Q: The target is TsaE, a tRNA threonylcarbamoyladenosine biosynthesis protein from Armatimonadota, and the binder is an antibody Fv.

Target sequence: MSQFLATEADTFELARTYAPLWRAGDLVLLQGPLGVGKTTFVRYVADAMGFEGPVRSPTFTLIQALPTDPPIAHVDLYRLSSAQNIGIEDYRATHLVIVEWPERAPELLEEEGAWLLRFSFVEGGRSVDVSRIGVAE

Starting design: VH: QVQLVQSGAEVKKPGASVKVSCKAFGYIFGYRVVHWVRQAPGQGLEWVGWIYFYEGLTNYAQKFQGRVTMTRDTSISTAYMELSRLRSDDTAVYYCAREILIYKEFDIWGQGTMVTVSS VL: DIQMTQSPSSVSASVGDRVTIACRASESILILLNWYQQRPGKAPQLLIYAASRLQSGVPSRFSGSGSGTDFTLTINSLQPEDFATYYCQQTFLKYYTFGGGTKLEIK

Computed backbone of the complex, before any changes:
């Protein structure tokens, strides 16, 4: 499904629309260029799940756990070197795992049932395409 | 006990504006979305829009774009809806409602504010 | 906007009856559908959220089912206090819409 996002309110609504479908054990992959709104989307998902506080992308730790319901493991792979053990598997059973820059760990893009959100810049705002890996429409 | 208390009934002429308030008691709006819903006499429910109380983000039904403004005052836990260029078919009871987390259900409603538009 | 078609628009029933109310969305809304009860002169009250989840304090004779475009509210063993108007509401994406309502009247 593809959708135009004219304002931050549209990103807020996108997060609140999909957050109810997600639970511990789910994997959500966010693709798109720098500054397109991926971290803003994670903040609004956290808001929808009861987190009251600032959310920013992890800079050097790569993973930030948020005390939401379900708990969120926010992962940003922008700075990943291929030699690093990032520890995503430690969170997969107990957290909703949300990953920015999943192409840095391409095995994630092969995980059947994962959610894939592709953000892009377009005239007047952004566009997002929401799909699931390996799931027939 | 959580309550939403709205301002009193209003009578307006066509072309005027009305501003309805919705104050939370026993609860702070905080990181919550407040909705406005109206009901014309003998008719069904019609969604007007929402305001995200924390940031002031708003989203309005297409029918009301350009005529409705939703605002809030965080210091007194109060949301507002202003409707301008009133016409007779804006006569309705206007409700505010709290959305609770994750499933977007409206669990607590204000008592309603009757707005009557007549010449 | 997603249109919500609610049927029937009214129904007459007796205490003890089973009543079923339908709601159809013009496009898929997944499970993002709520049901409200409204008594005359009162604000609506939430009954069912996420298509099938019962709000706290709502009697178990109320149930909801469905996903995608077709949804049902069922009242088993109708009680005198159940005579009211019922609304479905979708909350998928930007614009929220209510069904036209179903007035449930005593026979």
């Amino acid at each position: 499904m593809s959708q135009f996002l004219a304002t931050e309110a549209d990103t807020f609504e996108l997060a609140r629309t999909y957050a109810p479908l997600w639970r511990a054990g789910d994997l959500v992959l966010l693709q798109g260029p720098l500054g397109v709104g991926k971290t803003t989307f994670v903040r609004y998902v956290a808001d929808a799940m009861g987190f009251e506080g600032p959310v920013r992308s992890p800079t050097f730790t790569l993973i930030q756990a948020l005390p939401t319901d379900p708990p969120i493991a926010h992962v940003d792979l922008y700075r990943l070197s291929s030699a690093q053990n990032i520890g995503i598997e430690d969170y997969r059973a107990t957290h909703l795992v949300i990953v920015e820059w999943p192409e840095r760990a391409p095995e994630l893009l092969e995980e059947e049932g994962a959610w894939l959100l592709r953000f892009s810049f377009v005239e007047g705002g952004r566009s997002v395409d929401v799909s699931r890996i390996g799931v027939a429409e | 006990q959580v309550q939403l208390v709205q301002s009193g009934a209003e009578v307006k002429k066509p072309g005027a504006s009305v501003k309805v308030s919705c104050k939370a008691f026993g609860y702070i709006f905080g990181y919550r979305v407040v909705h406005w819903v109206r009901q014309a006499p003998g008719q069904g429910l019609e969604w007007v829009g929402w305001i995200y109380f924390y940031e002031g983000l708003t989203n309005y039904a297409q029918k009301f774009q350009g005529r409705v403004t939703m605002t809030r005052d965080t210091s007194i836990s109060t949301a507002y809806m202003e409707l301008s260029r009133l016409r007779s078919d804006d006569t309705a009871v206007y409700y505010c409602a709290r959305e609770i987390l994750i499933y977007k259900e409206f669990d607590i409603w204000g008592q309603g504010t009757m707005v009557t538009v007549s010449s | 906007d997603i249109q919500m078609t609610q049927s029937p628009s009214s129904v007459s029933a007796s205490v003890g009856d089973r009543v079923t109310i339908a709601c159809r969305a013009s496009e898929s809304i997944l499970i993002l559908l709520n049901w409200y009860q409204q008594r005359p002169g009162k604000a609506p009250q939430l009954l069912i959220y996420a298509a099938s989840r019962l709000q706290s304090g709502v009697p178990s004779r109320f149930s909801g089912s469905g996903s995608g475009t077709d949804f049902t509210l069922t009242i088993n063993s109708l009680q005198p206090e159940d005579f009211a108007t019922y609304y479905c509401q979708q909350t998928f994406l930007k614009y929220y819409t209510f069904g036209g309502g179903t007035k449930l009247e005593i026979k």

How does this design sit on the target?

A: All structures and binding effects here are predicted, and none is measured. Numbering runs sequentially along each chain, without an antibody scheme.

The Fv covers a largely helical surface. Heavy-chain Val33, Trp50, Tyr52 and Leu57 gather around target Phe12, while CDR-H3 and the light-chain loops lie along target Thr17, Pro20 and Leu21. Salt bridges link the binder to target Asp10, Glu13, Arg16 and Arg43.

Q: Light-chain Leu93, in CDR-L3, rests against target Gln3 and Thr17, with a backbone hydrogen bond to the latter. Is it true that p.Leu93His would impair recognition?

A: Not true; predicted recognition stays steady. Histidine finds no lasting partner, and heavy-chain Lys104 loses its bonds to target Glu13 and Thr17, although light-chain Lys94 gains contact with Glu13. The contacts don't explain why these losses cost so little. The starting design remains the incumbent, the best so far.

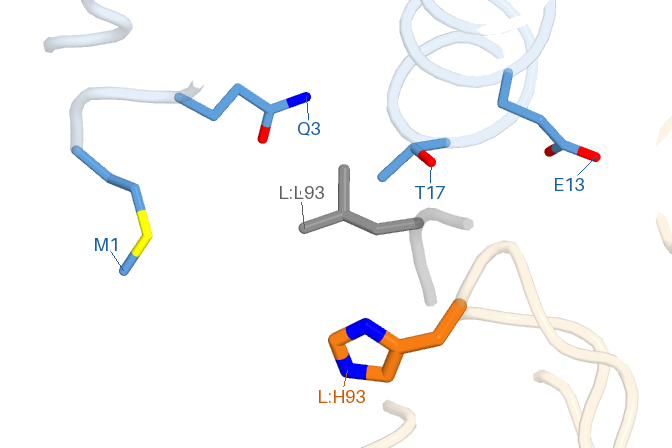
Light-chain p.Leu93His, with the old side chain in gray, the new one in orange, and target Met1, Gln3, Glu13 and Thr17 in blue. In every panel, a dashed line is a polar contact in that particular model; the text counts only contacts that most of the models share.

Q: Heavy-chain Tyr103, in CDR-H3, leans on target Pro20. Is p.Tyr103Pro harmful or helpful to the complex?

A: Neither; the prediction is roughly neutral, and the incumbent stays. Proline also lies against Pro20, which suggests that a small nonpolar ring serves about as well as an aromatic one.

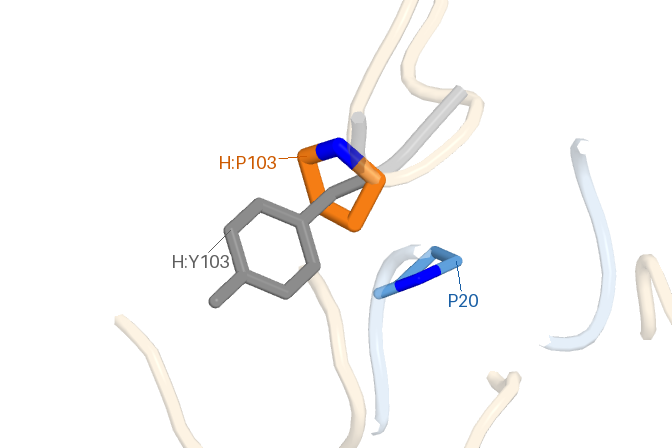
Heavy-chain p.Tyr103Pro, with target Pro20.

Q: Heavy-chain Tyr31, in CDR-H1, touches target Glu52. What's the effect of p.Tyr31Lys on binding?

A: Positive, as modelled. Lysine keeps the Glu52 contact, forms a salt bridge with target Asp47 and hydrogen-bonds to the backbone of Phe51 and Gly53. A long, positively charged donor probably suits this patch of carboxylates and backbone oxygens. This mutant becomes the incumbent.

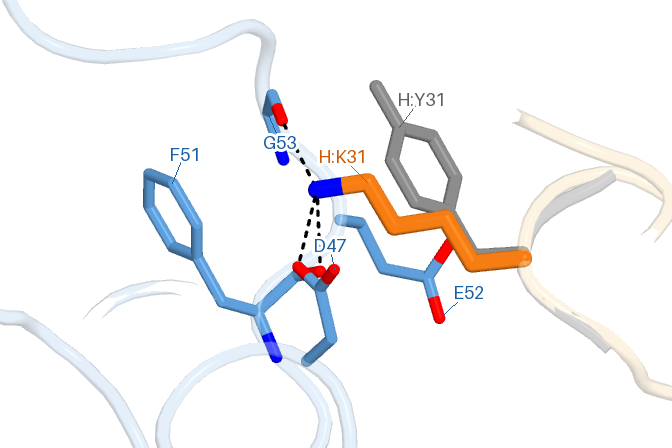
Heavy-chain p.Tyr31Lys, with target Asp47, Phe51, Glu52 and Gly53.

Q: Light-chain Lys94, in CDR-L3, has a salt bridge with target Asp10. Which label fits p.Lys94His: beneficial, detrimental or neutral?

A: Neutral, by prediction. Histidine sits against Asp10 and hydrogen-bonds to it, perhaps making up for the missing salt bridge. The incumbent keeps its lysine.

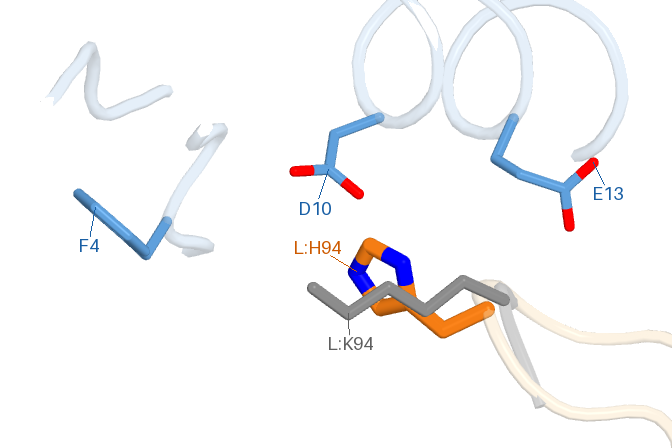
Light-chain p.Lys94His, with target Phe4, Asp10 and Glu13.

Q: Heavy-chain Lys31 engages target Asp47 and the loop from Phe51 to Gly53. Rate p.Lys31Arg: helps, hurts or neutral?

A: Neutral in the model. Arginine preserves the Asp47 salt bridge and bonds to the backbone of Glu52 in place of Phe51 and Gly53. Either long, basic side chain seems to fit, and lysine stays.

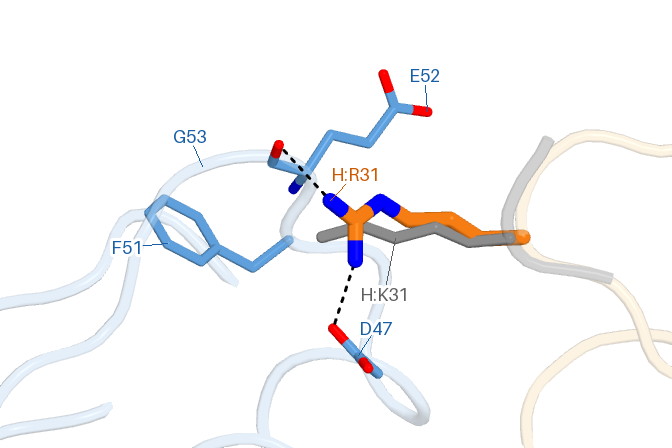
Heavy-chain p.Lys31Arg, with target Asp47, Phe51, Glu52 and Gly53.

Q: Heavy-chain Tyr54, in CDR-H2, only grazes target Pro54. Suppose I say p.Tyr54Gly would impair recognition. True?

A: Not true; recognition is expected to hold steady. Glycine makes no stable contact with the target, and the ring probably has little to contribute. The change is not carried forward.

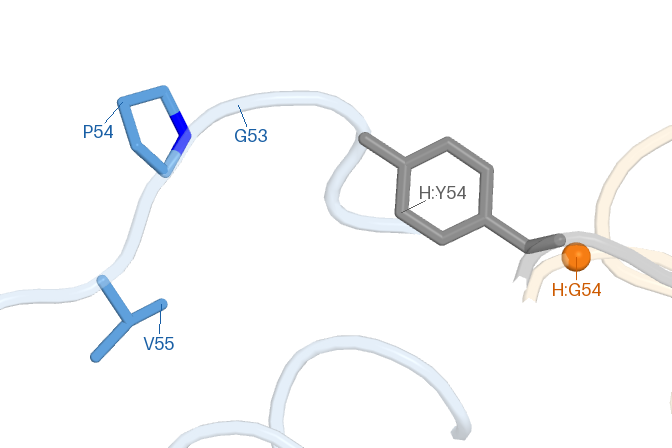
Heavy-chain p.Tyr54Gly, with target Gly53, Pro54 and Val55.

Q: Light-chain Lys94 still pairs with target Asp10. Would p.Lys94Arg harm or help the complex?

A: Neither; computed binding is about the same. Arginine merely brushes target Asp10 and Glu13, so the salt bridge at this position looks dispensable. The incumbent is unchanged.

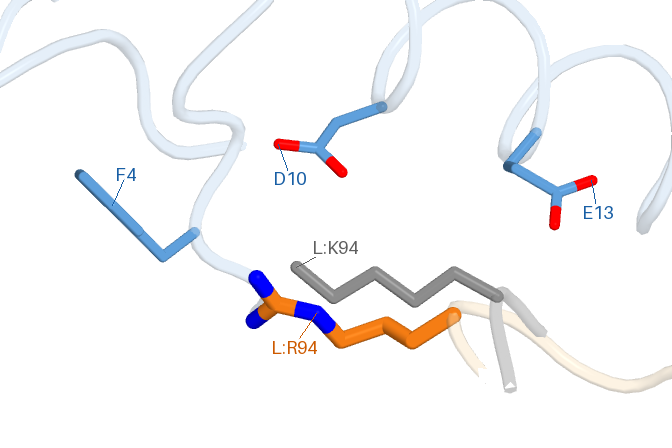
Light-chain p.Lys94Arg, with target Phe4, Asp10 and Glu13.

Q: Heavy-chain Tyr54 has that glancing contact with target Pro54. What is the effect of p.Tyr54Ser?

A: Neutral, the model says. Serine has no persistent target partner. Together with the glycine mutant, this suggests that side-chain size matters little at this edge of the interface. Tyrosine stays.

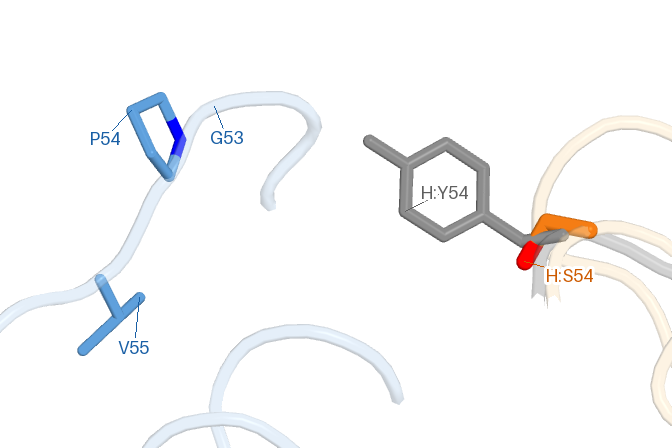
Heavy-chain p.Tyr54Ser, with target Gly53, Pro54 and Val55.

Q: Heavy-chain Glu99, in CDR-H3, forms a salt bridge with target Arg16. Choose one label for p.Glu99Asp: beneficial, detrimental or neutral.

A: Beneficial to predicted binding. Aspartate keeps the bridge with a side chain one methylene shorter. Heavy-chain Lys104 no longer holds its positive charge close to Arg16, and heavy-chain Lys31 and light-chain Leu93 pick up hydrogen bonds. The shorter acid may arrange this charged cluster with less repulsion. This mutant is the new incumbent and also carries Lys31.

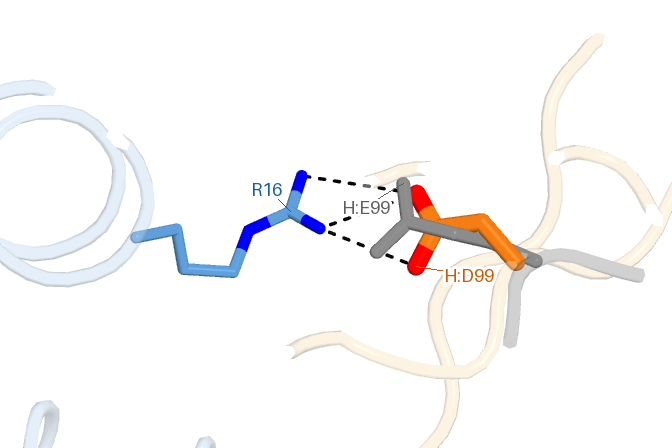
Heavy-chain p.Glu99Asp, with target Arg16.

Q: Heavy-chain Lys31 now pairs with target Asp47 and bonds to the backbone of Phe51, Glu52 and Gly53. How would you rate p.Lys31Ala: helps, hurts or neutral?

A: It hurts predicted binding. Alanine has no lasting target contact, and heavy-chain Glu55 and Leu57 stop packing against target Tyr44. The likely cause is that a methyl group offers neither reach nor charge. The incumbent stands.

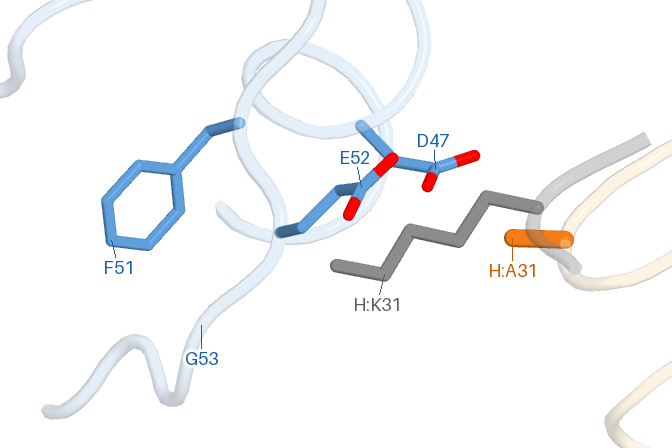
Heavy-chain p.Lys31Ala, with target Asp47, Phe51, Glu52 and Gly53.

Q: Take the same heavy-chain lysine, with its hold on target Asp47 and the nearby loop. The claim is that p.Lys31Ser would impair recognition. True?

A: True, recognition is predicted to suffer. Serine hydrogen-bonds to target Glu52, but that apparently cannot replace the salt bridge and backbone bonds that lysine or arginine provides. Lys31 is retained.

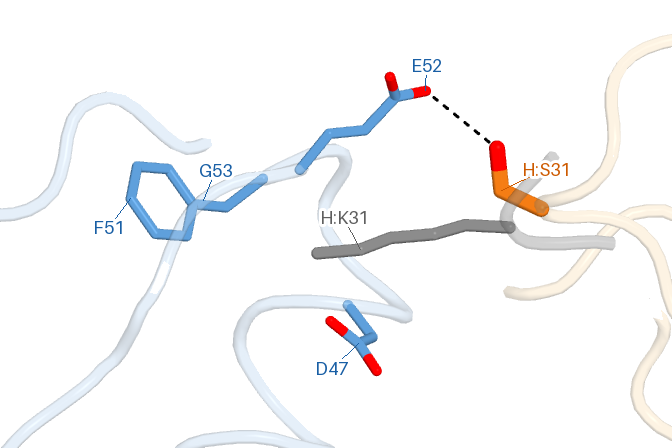
Heavy-chain p.Lys31Ser, with target Asp47, Phe51, Glu52 and Gly53.

Q: Heavy-chain Ile102, in CDR-H3, nestles against target Ala19, Pro20 and Ala48. Is p.Ile102Lys harmful or helpful?

A: Helpful, according to the prediction. Lysine reaches target Asp69, making a salt bridge and a hydrogen bond to its backbone, while its own backbone bonds to that of Ala48. Light-chain Leu32 also gains contact with target Pro20. These polar links plausibly outweigh the lost hydrophobic packing. The incumbent now has heavy-chain Lys102 alongside Lys31 and Asp99.

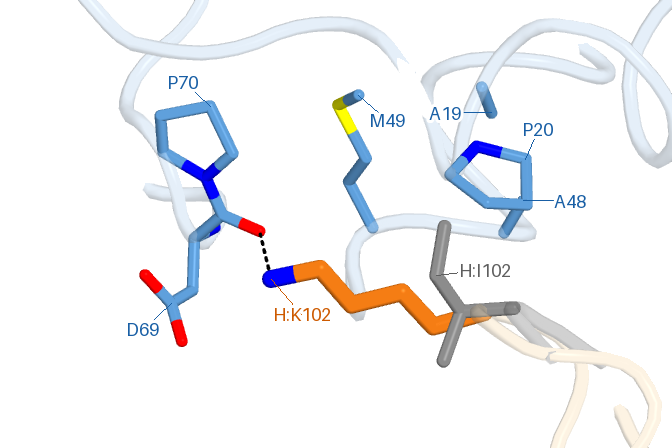
Heavy-chain p.Ile102Lys, with target Ala19, Pro20, Ala48, Met49, Asp69 and Pro70.

Q: With heavy-chain Lys102 tied to target Ala48 and Asp69, what's the effect of p.Lys102Trp?

A: Negative, and the predicted loss is large. Tryptophan lies against target Pro20, Met49 and Pro70 but gives up the bonds to Ala48 and Asp69. Heavy-chain Leu101 and light-chain Leu32 lose contacts too, so the bulky ring may unsettle its neighbours as well as removing the charge. Lysine stays.

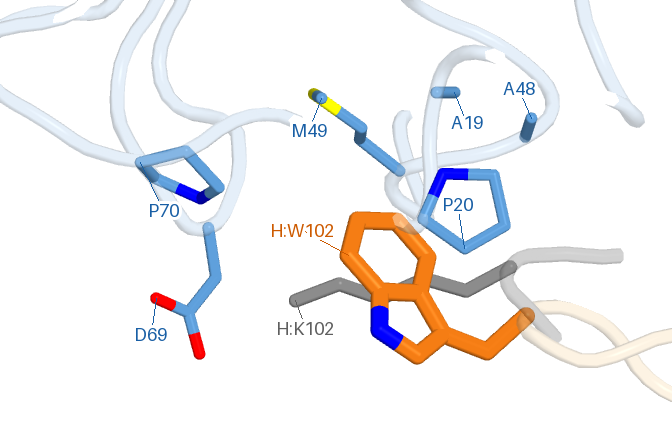
Heavy-chain p.Lys102Trp, with target Ala19, Pro20, Ala48, Met49, Asp69 and Pro70.

Q: Heavy-chain Leu101, in CDR-H3, fits against target Arg16, Asp47 and Ala48, with a backbone hydrogen bond to Arg16. Is p.Leu101Glu beneficial, detrimental or neutral?

A: Strongly detrimental, as computed. Only the Ala48 contact survives, and heavy-chain Lys102 loses its bond to the backbone of target Asp69. Glutamate forms no bridge with Arg16, so the cost probably comes from lost packing and an unpaired charge near Asp47. The incumbent keeps leucine.

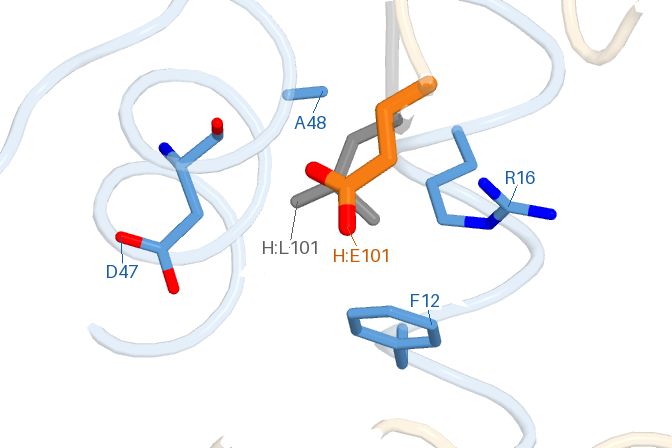
Heavy-chain p.Leu101Glu, with target Phe12, Arg16, Asp47 and Ala48.

Q: Heavy-chain Val33, in CDR-H1, touches target Phe12. Does p.Val33Tyr help, hurt or make no difference?

A: It hurts modelled binding badly. Tyrosine still meets Phe12 and even adds packing and a hydrogen bond with target Arg16. However, heavy-chain Trp50 and Leu57 both come off Phe12, and Leu57 also leaves target Tyr44. The larger ring seems to crowd this hydrophobic cluster apart. Valine remains.

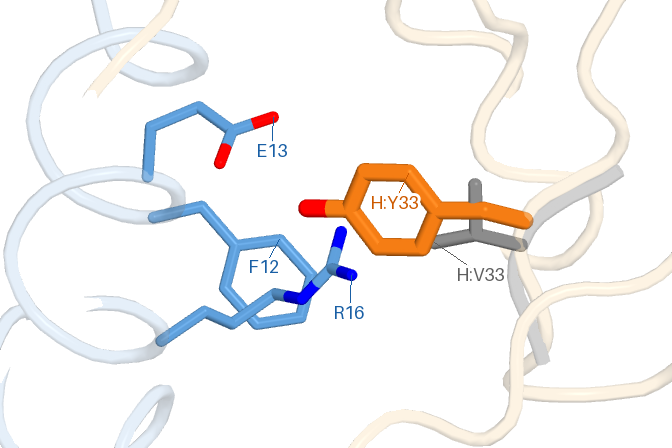
Heavy-chain p.Val33Tyr, with target Phe12, Glu13 and Arg16.

Q: Heavy-chain Arg32, in CDR-H1, has no regular partner on the target. Would it be true to say that p.Arg32Tyr impairs recognition?

A: No; predicted recognition is about the same. Tyrosine does not engage the target either. Heavy-chain Phe29 gains a contact with target Glu52, to no evident advantage, and the incumbent stays.

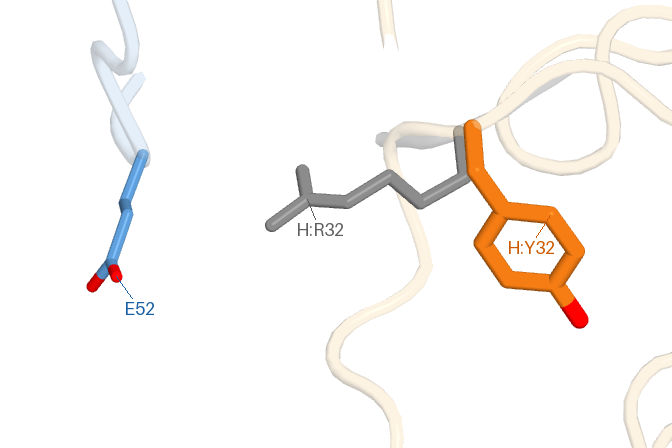
Heavy-chain p.Arg32Tyr, with target Glu52.

Q: Which design ranks highest overall?

A: The one with heavy-chain p.Tyr31Lys/p.Glu99Asp/p.Ile102Lys and an unchanged light chain. Its predicted binding is far better than the starting design's, and its interface is modelled with confidence.

Final design: VH: QVQLVQSGAEVKKPGASVKVSCKAFGYIFGKRVVHWVRQAPGQGLEWVGWIYFYEGLTNYAQKFQGRVTMTRDTSISTAYMELSRLRSDDTAVYYCARDILKYKEFDIWGQGTMVTVSS VL: DIQMTQSPSSVSASVGDRVTIACRASESILILLNWYQQRPGKAPQLLIYAASRLQSGVPSRFSGSGSGTDFTLTINSLQPEDFATYYCQQTFLKYYTFGGGTKLEIK

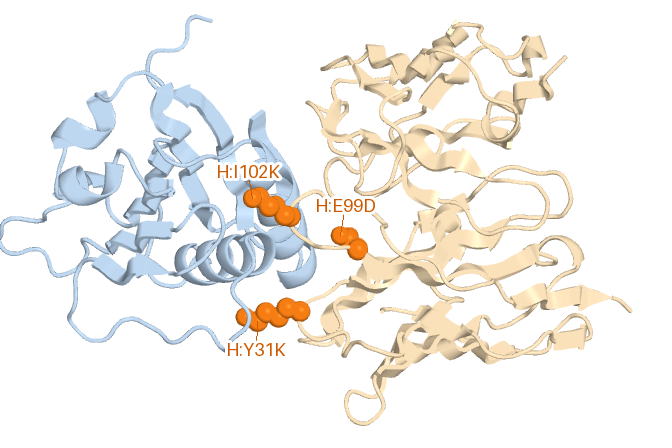
The whole final complex, with the target in pale blue, the binder in pale orange and the side chains that differ from the start as orange spheres.

Q: What does this target want from a binder?

A: The predictions favor a snug hydrophobic centre flanked by long, basic side chains that reach the target's acids. At heavy-chain position 31, lysine or arginine pairs with target Asp47 and bonds to the nearby loop backbone, whereas alanine, serine and tyrosine do less well. At heavy-chain position 102, lysine reaching target Asp69 is preferred to isoleucine and greatly preferred to tryptophan. Opposite target Arg16, heavy-chain position 99 does better with aspartate than with glutamate.

In the centre, they favor keeping the small heavy-chain Val33 beside target Phe12, which appears to leave room for heavy-chain Trp50 and Leu57. They also favor the nonpolar heavy-chain Leu101 against target Arg16, Asp47 and Ala48. Heavy-chain positions 32, 54 and 103 and light-chain positions 93 and 94 tolerate the changes tried, without gaining from them.

The changes to avoid most, going by predicted binding, are in the heavy chain: a bulky aromatic at 33, an acid at 101, and a large ring in place of the lysine at 102.